Designing a nanobody against a rhodanese-like protein

The site on this rhodanese-like domain-containing protein from Nitrospinota poses a mixed chemical problem. Its helices place acidic and basic side chains beside small nonpolar ones, while a neighbouring loop exposes backbone groups among positive charges. A binder has to cover the nonpolar surface without leaving buried polar groups unpaired.

Target sequence: MEHISADELHNRIATLSPEDLILDVRSPSEFNEGHIEGAQNTPHEEVTGEADSLKSHKTVYVHCKMGGRAKIAAEALQGAGLENIVCVSDGGMQRWIDMDWPVVK

Starting nanobody: QVQLQESGGGLVQPGGSLRLSCAASGRIGSNYYMSWFRQAPGKEREFVATALDEGGGAFYADSVQGRFTVSRDNAKNTVYLQMNSLKPEDTAVYYCAIFELGEDDRLRPYWGQGTQVTVSS

Predicted structure:
């Protein structure tokens, strides 16, 4: 499973296709306070319930606040048979906010 | 500072059952996940199961879904893995792990020493 930083995710944003998905595994309240445009929110405890729909994407980028919940979620999804997971394991929305990168509500 | 001790491994015939235990000692924060991983000879360590909390939330690898059940007892700081319908491909060293989620939303891993499970006729 590929692991990237929040900075690398940000560098890739302009080249993502409509078939790629950014999966935000923070709580709904954290997501509603600000998230990456186009991201889907599924709390990390619930990600395996979305496994079938997540398989339909080319690449699923899993992120959270600092990488901790993303690691838990990505491991669970890979264990469930997904082969298209990229884990944002170093940084996340905290880095996005710190760098003043675009955030939507 | 967290120390993990696995027990319950052994030799069992195909179709049999084993129950692994892992007791944690030392200072653990209030927010943590208890997991099982396994490693067969010459292979990378792979995820088996995670107990999210005592309430029964859990993740399972596809290869063990329906056969293995993970649970935890927070009062004893112990995680269990009930392994049923064992197959030769389940043969591995099984590792207990704790992932402590800090206030900064970072994981701190702690690993046990491992316990051998062998499934052969």
């Amino acid at each position: 499973m590929e692991h990237i930083s929040a900075d690398e995710l940000h560098n890739r944003i302009a080249t993502l296709s409509p078939e790629d998905l950014i999966l935000d595994v923070r709580s709904p309240s954290e997501f509603n306070e600000g998230h990456i445009e186009g991201a889907q929110n599924t709390p990390h405890e619930e990600v395996t319930g979305e496994a079938d729909s997540l398989k339909s994407h080319k690449t699923v980028y899993v992120h959270c606040k600092m990488g901790g919940r993303a690691k838990i979620a990505a491991e669970a999804l890979q264990g469930a048979g997904l082969e298209n997971i990229v884990c944002v394991s170093d940084g996340g929305m905290q880095r996005w906010i710190d760098m003043d990168w675009p955030v939507v509500k | 500072q967290v120390q993990l001790q696995e027990s319950g491994g052994g030799l069992v015939q195909p179709g049999g059952s084993l129950r692994l235990s892992c007791a944690a000692s030392g200072r653990i924060g209030s927010n943590y996940y208890m997991s099982w991983f396994r490693q067969a000879p010459g292979k990378e360590r792979e995820f088996v199961a995670t107990a999210l909390d005592e309430g029964g939330g859990a993740f399972y690898a596809d290869s063990v879904q329906g056969r293995f059940t993970v649970s935890r007892d927070n009062a004893k700081n112990t995680v269990y893995l009930q392994m049923n319908s064992l197959k030769p491909e389940d043969t591995a060293v099984y590792y207990c792990a704790i992932f402590e989620l800090g206030e900064d939303d970072r994981l701190r891993p702690y690993w046990g020493q491992g316990t051998q499970v062998t499934v052969s006729s």

All structures and binding outcomes here are computed, and none is measured in a laboratory. Numbering runs sequentially along each chain, without an antibody scheme. Each candidate makes substitutions in the current lead, which is initially the starting nanobody.

1. Binder L52, in the CDR2 loop, rests against target E45. Does L52→F give tighter, looser or the same binding? Result: Looser, by prediction, so leucine stays. No reliable bound arrangement emerges. The rigid aromatic ring may fit poorly in the space that leucine occupies.

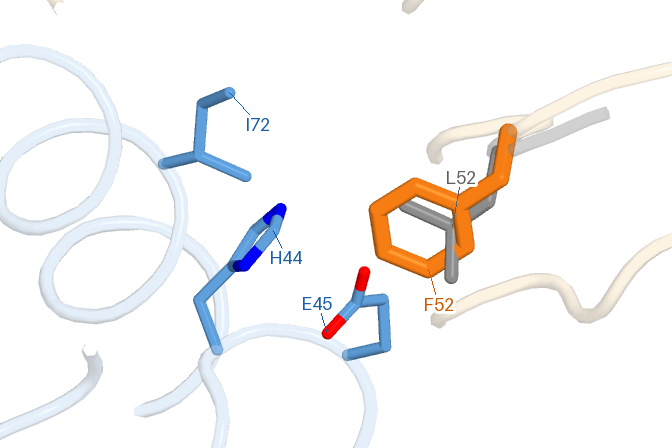
L52→F near target H44, E45 and I72, with the old side chain gray, the new one orange and target residues blue. Each close-up shows one of several predicted models, with close polar atoms joined by dashes; the text counts only contacts that most of the models share.

2. Binder G57, also in CDR2, makes no lasting contact with the target. Is G57→R a gain-of-affinity substitution? Result: Yes, predicted affinity improves, and this candidate becomes the current lead. R57 lies against target E45. Arginine probably supplies reach that glycine lacks, along with a charge suited to this acidic neighbour.

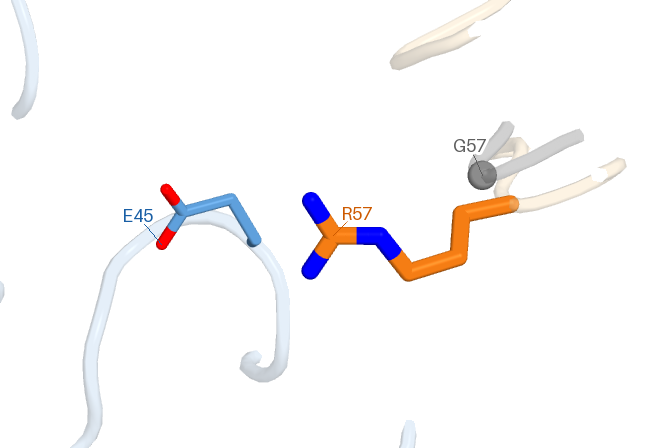
G57→R beside target E45.

3. In the binder's CDR3 loop, L101 touches target G68 and R69, while P109 has no steady partner. Is L101→E with P109→R an upgrade? Result: No, a large predicted downgrade, and the lead stands. The model cannot place the binder with confidence. Putting a charge where leucine meets the target may be costly, but the two effects are not separated here.

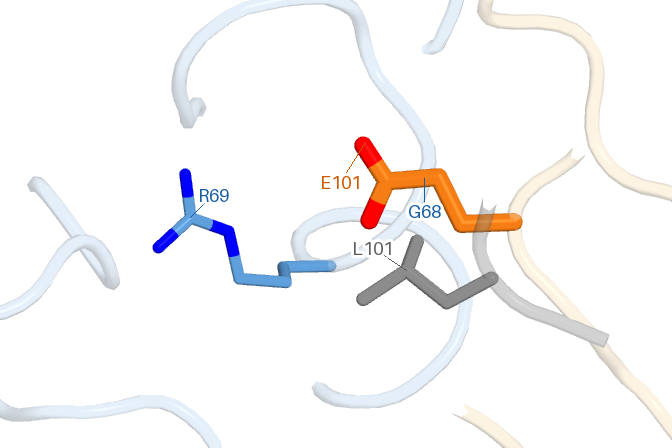
L101→E overlaid on the earlier design's pose, near target G68 and R69.

4. Neither binder G29, in CDR1, nor P109 holds a contact with the target. How would you characterise the binding outcome of G29→S with P109→R? Result: Impaired binding is predicted, so the lead is unchanged. S29 makes no steady contact, R109 forms a salt bridge with target E75, and binder L101 reaches target I72. However, binder F37 and F47 leave target E75, and binder L107 leaves target G68. A new salt bridge evidently does not guarantee a net gain.

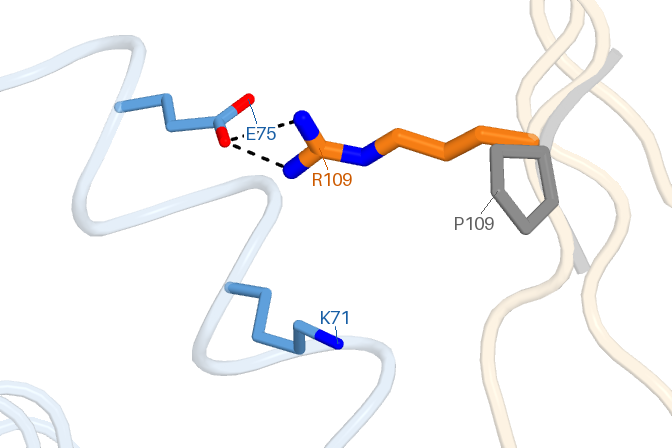
P109→R with target K71 and E75.

5. Binder M34, in CDR1, has no steady target contact, and R106, in CDR3, leans on target M66. Would you expect M34→F with R106→G to destabilise the complex? Result: Yes, the complex is likely destabilised, and neither is kept. Neither new residue engages the target, so this contact with M66 is lost. Glycine may also loosen the loop, or phenylalanine may disturb the nanobody's own packing.

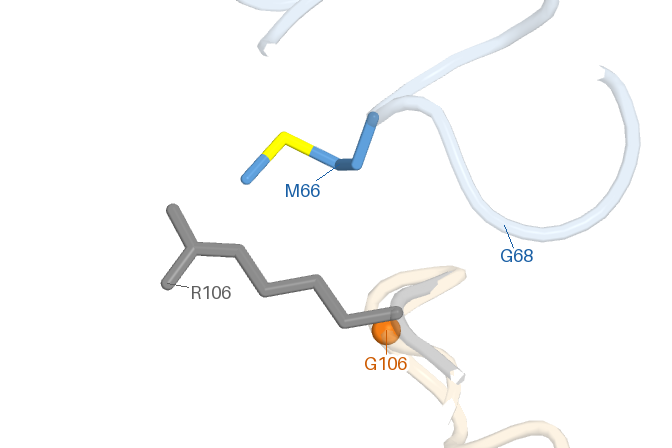
R106→G near target M66 and G68.

6. In CDR3, binder D104 only grazes target M66, whereas R106 sits against it. What is your verdict on D104→S with R106→K: tighter, looser or the same? Result: Looser in the model, and the lead stays. S104 and K106 both merely brush M66, and binder L107 loses target G68. Lysine preserves the positive charge, so arginine's shape may matter, although removing the acid at 104 could also be responsible.

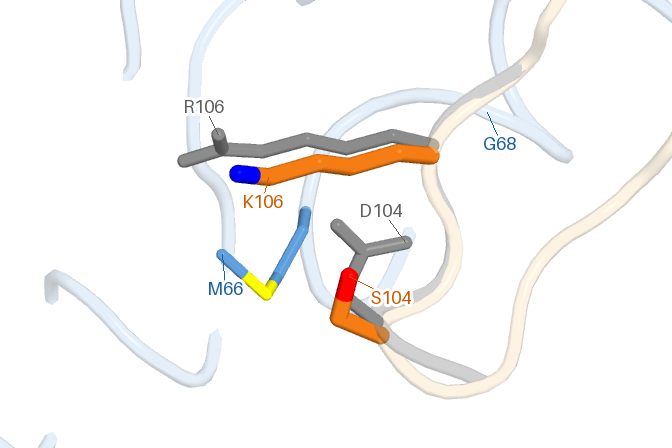
R106→K and D104→S near target M66 and G68.

7. Binder L101 contacts target G68 and R69, and binder D104 skims target M66. Does L101→F with D104→T bring a gain of affinity? Result: No, predicted affinity falls sharply, and the pair is dropped. There is no dependable structure from which to read new contacts. A bulky ring or a branched threonine could distort CDR3 where it meets the target loop.

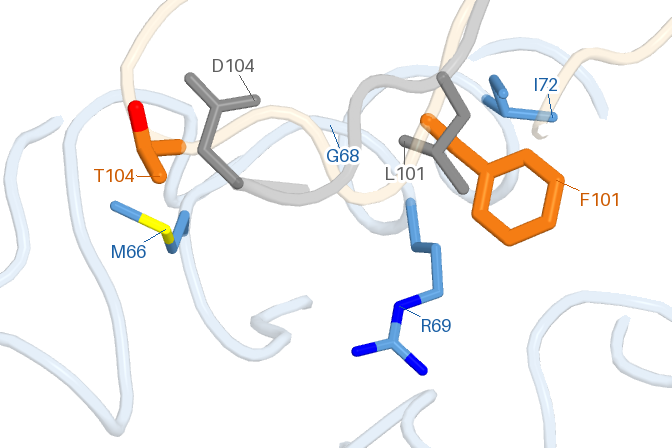
L101→F and D104→T with target M66, G68, R69 and I72.

8. Binder L52 touches target E45, while L107, in CDR3, nestles against target G68, K71 and I72. Is L52→H with L107→S an upgrade? Result: No, a severe computed downgrade, so both leucines remain. The binding orientation becomes uncertain. Serine is probably too small and polar to cover the patch around I72, and histidine may add its own penalty.

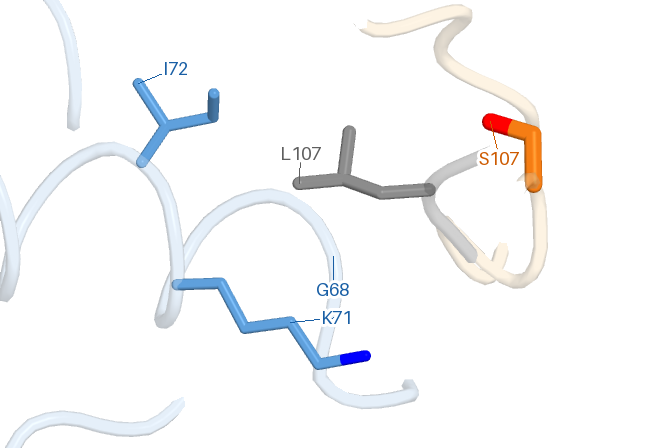
L107→S overlaid on the earlier design's pose, beside target G68, K71 and I72.

9. Binder D105, in CDR3, hydrogen-bonds to the backbone of target K65, M66 and R69, forms a salt bridge with R69, and bonds backbone to backbone with G68. Binder R106 rests on target M66. How would you characterise D105→E with R106→G? Result: Greatly impaired binding is predicted, and the lead holds. No convincing complex emerges. Glutamate's extra carbon may push the carboxylate out of register with the target backbone, though the glycine could contribute too.

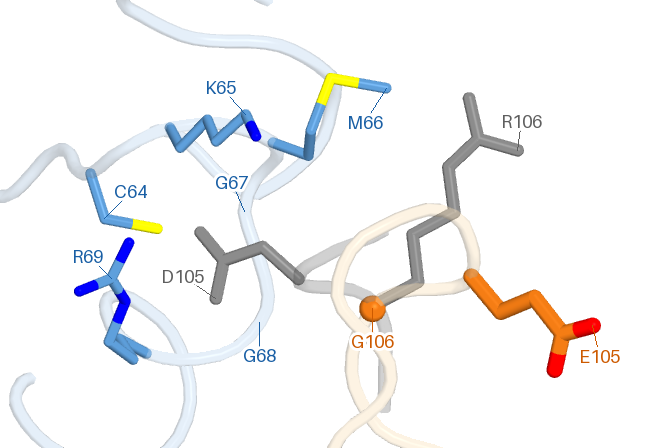
D105→E and R106→G overlaid on the earlier design's pose, along target C64 to R69.

10. Binder L101 meets target G68 and R69, and binder L107 meets target G68, K71 and I72. Would you expect L101→D with L107→Y to destabilise the complex? Result: Yes, strong destabilisation is expected, and neither is carried forward. The new contacts cannot be assigned reliably. Tyrosine may crowd the target helix, while aspartate may pay a price for shedding water.

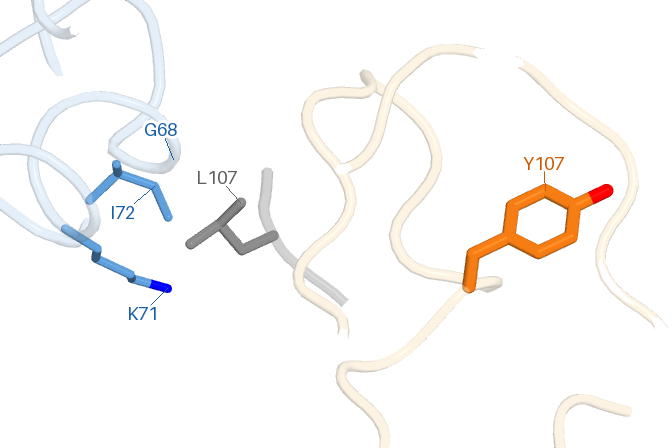
L107→Y overlaid on the earlier design's pose, near target G68, K71 and I72.

11. Binder F59, in CDR2, spans target E45, V47, T48 and A76, and binder R106 touches target M66. Is binding tighter, looser or the same with F59→M and R106→Y? Result: Much looser, by prediction, so the lead is retained. M59 keeps its other partners but loses V47, and Y106 has no steady contact, although binder F47 gains target A76. Thinner packing at either substituted position could explain the decline.

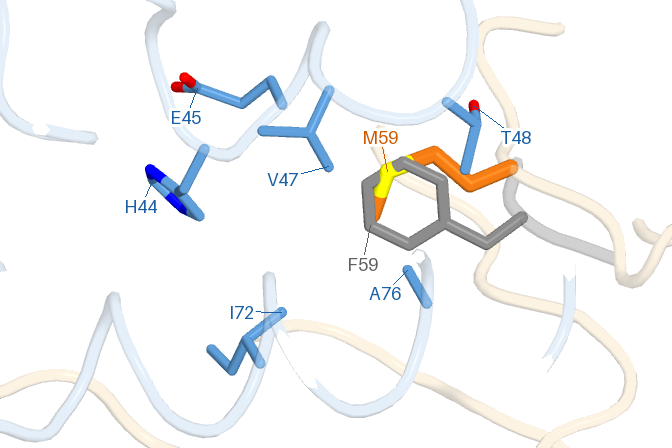
F59→M among target H44, E45, V47, T48, I72 and A76.

12. Binder G102 and P109, both in CDR3, lack stable target contacts. Does G102→E with P109→R bring a gain of affinity? Result: Yes, modelled affinity improves, and both join R57 in the current lead. R109 pairs with target E75, while E102 has no steady partner. Target E45 gains a hydrogen bond from binder Y33 and a salt bridge from binder R57. Binder L101 replaces F99 against target I72, and binder F37 and F47 release target E75. Candidate 4 has the R109 bridge too, so that bridge alone cannot explain the gain.

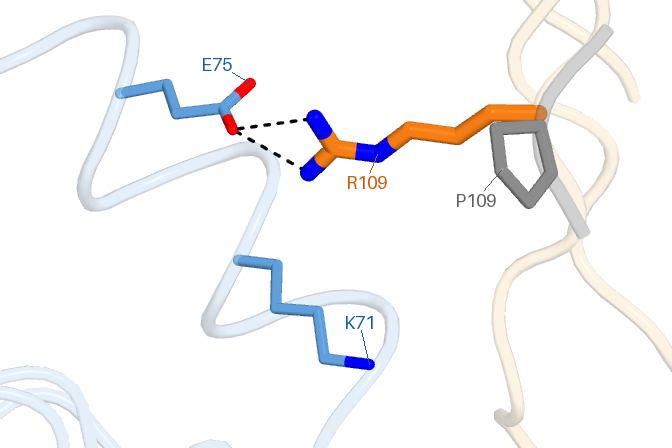
P109→R beside target K71 and E75.

13. Binder E100, in CDR3, does not consistently touch the target. Is E100→R an upgrade? Result: No, a large predicted downgrade, and the lead keeps E100. R100 also finds no partner, yet target E45 loses its hydrogen bond to binder Y33 and its salt bridge to binder R57. The effect appears indirect, perhaps arising from the charge balance in this version of CDR3.

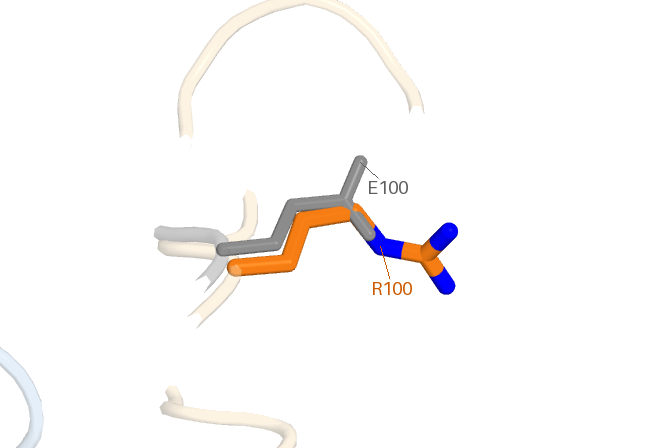
E100→R, with no target residue near enough to draw.

14. Binder L52 lies against target E45, and binder D105 grips the target's backbone around K65 to R69. How would you characterise L52→K with D105→Y? Result: Severely impaired binding in the model, so both are discarded. No trustworthy placement is found. Tyrosine cannot reproduce aspartate's compact, charged hydrogen-bonding group, which is a plausible cause, though lysine's share is unknown.

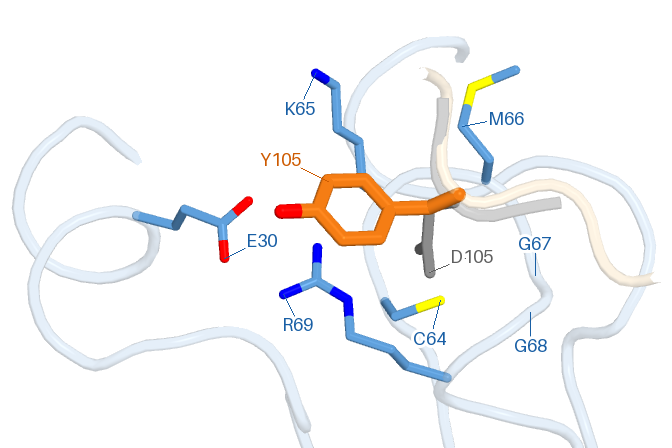
D105→Y with target E30 and C64 to R69.

15. Binder L101 now touches target G68, R69 and I72. Would you expect L101→E alone to destabilise the complex? Result: Yes, the complex is predicted to be far less stable, and the lead stands. E101 forms a salt bridge with target R69, binder F37 and F47 regain target E75, and binder F59 reaches target I72. However, binder D105 loses target K65, and binder Y33 loses its bond to target E45. In this setting, the added acid may compete with D105 and unsettle its grip.

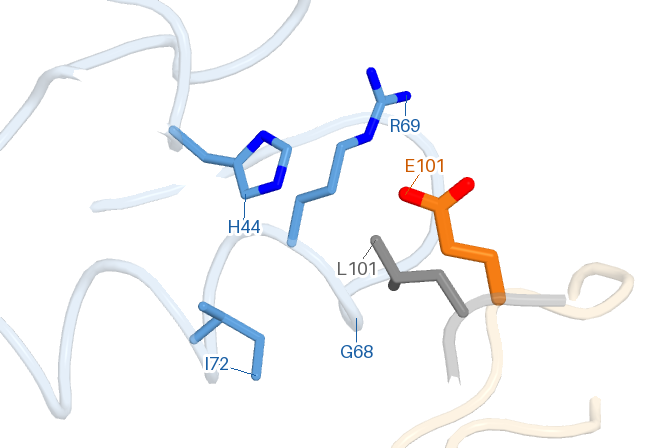
L101→E near target H44, G68, R69 and I72.

16. Binder G29 has no steady target contact, and F99, in CDR3, only brushes target I72 and E75. What is your verdict on G29→S with F99→D: tighter, looser or the same? Result: Tighter, by prediction, and both enter the current lead. S29 remains without a partner, and D99 sits near the like charge of target E75. Binder F37 regains E75, but the Y33 hydrogen bond and R57 salt bridge to target E45 disappear, as does binder L101's contact with target I72. These contacts do not explain the improvement.

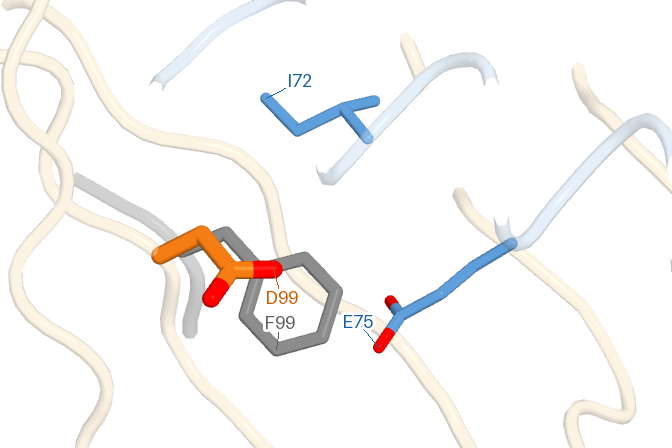
F99→D beside target I72 and E75.

17. Binder E100 still lacks a target partner, while L101 rests on target G68 and R69. Does E100→R with L101→E bring a gain of affinity? Result: Yes, computed affinity improves, making this the current lead. Neither new residue steadily touches the target, but binder F59 and D99 gain target I72, and binder D104 gains target K65. Each substitution alone is strongly unfavourable in the earlier lead. Together, and next to D99, they may rebalance the loop's charges and adjust its shape.

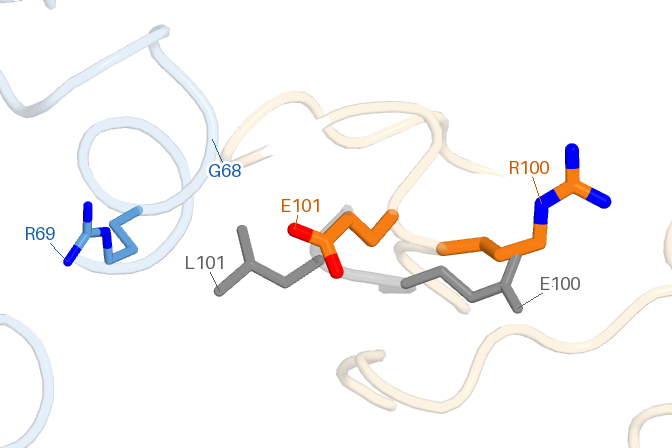
L101→E and E100→R with target G68 and R69.

18. Binder R109 forms a salt bridge with target E75. Is R109→N an upgrade? Result: No, a major predicted downgrade, so arginine stays. The model no longer settles on a reliable complex. Short, neutral asparagine cannot supply the bridge, and losing the positive charge may leave repulsion between binder D99 and target E75 uncompensated.

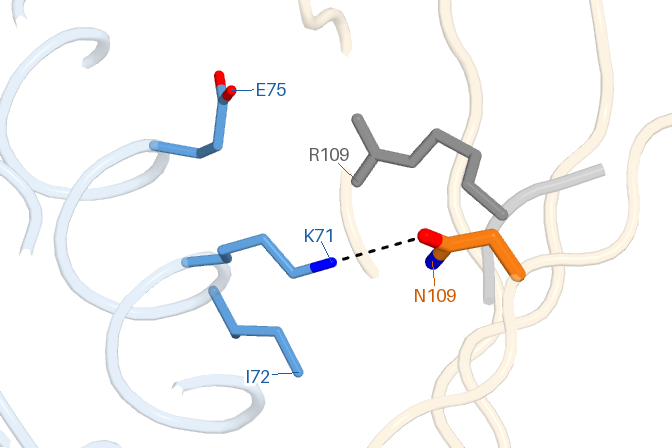
R109→N near target K71, I72 and E75.

The best design overall is candidate 17, predicted to bind far better than the start. It carries G29→S, G57→R, F99→D, E100→R, L101→E, G102→E and P109→R, and its interface is modelled with confidence.

Final sequence: QVQLQESGGGLVQPGGSLRLSCAASGRISSNYYMSWFRQAPGKEREFVATALDEGGRAFYADSVQGRFTVSRDNAKNTVYLQMNSLKPEDTAVYYCAIDREEEDDRLRRYWGQGTQVTVSS

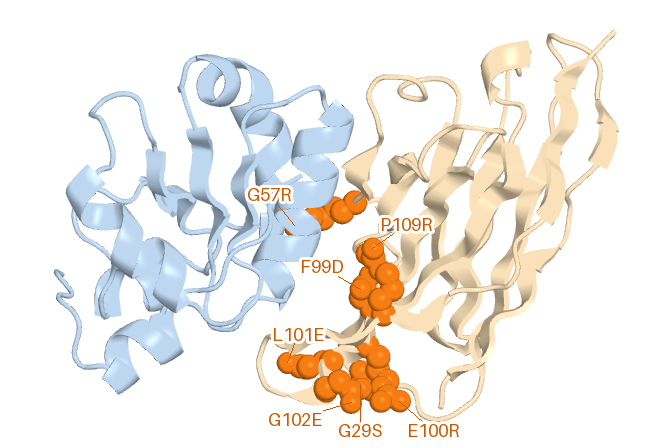
The final complex, with the target pale blue, the binder pale orange and side chains that differ from the start as orange spheres.

What does this target want from a binder? Around its basic loop, the predictions favour a short acid at binder position 105, bonding to the target backbone and R69. On either side, binder D104 pairs with target K65, and binder R106 covers target M66 while pairing with target D90.

Along the helices, they favour nonpolar packing: an aromatic ring at binder 59, leucine at 107 against target G68 and I72, and leucine at 52 against target E45. Arginines at binder 57 and 109 suit target E45 and E75, respectively. Binder Y33 and D62 hydrogen-bond to target H44 and G79, and framework F37, F47 and A61 add packing, although no candidate tests these positions.

The predictions argue against phenylalanine at binder 52 and against trading the established R109 for asparagine. Replacing binder F59, D104, D105, R106 or L107 also looks risky, though that evidence comes only from paired substitutions. At binder 99 to 101, avoid judging charges one at a time: the predictions favour D99, R100 and E101 together, even though R100 and E101 each fare badly alone beside F99.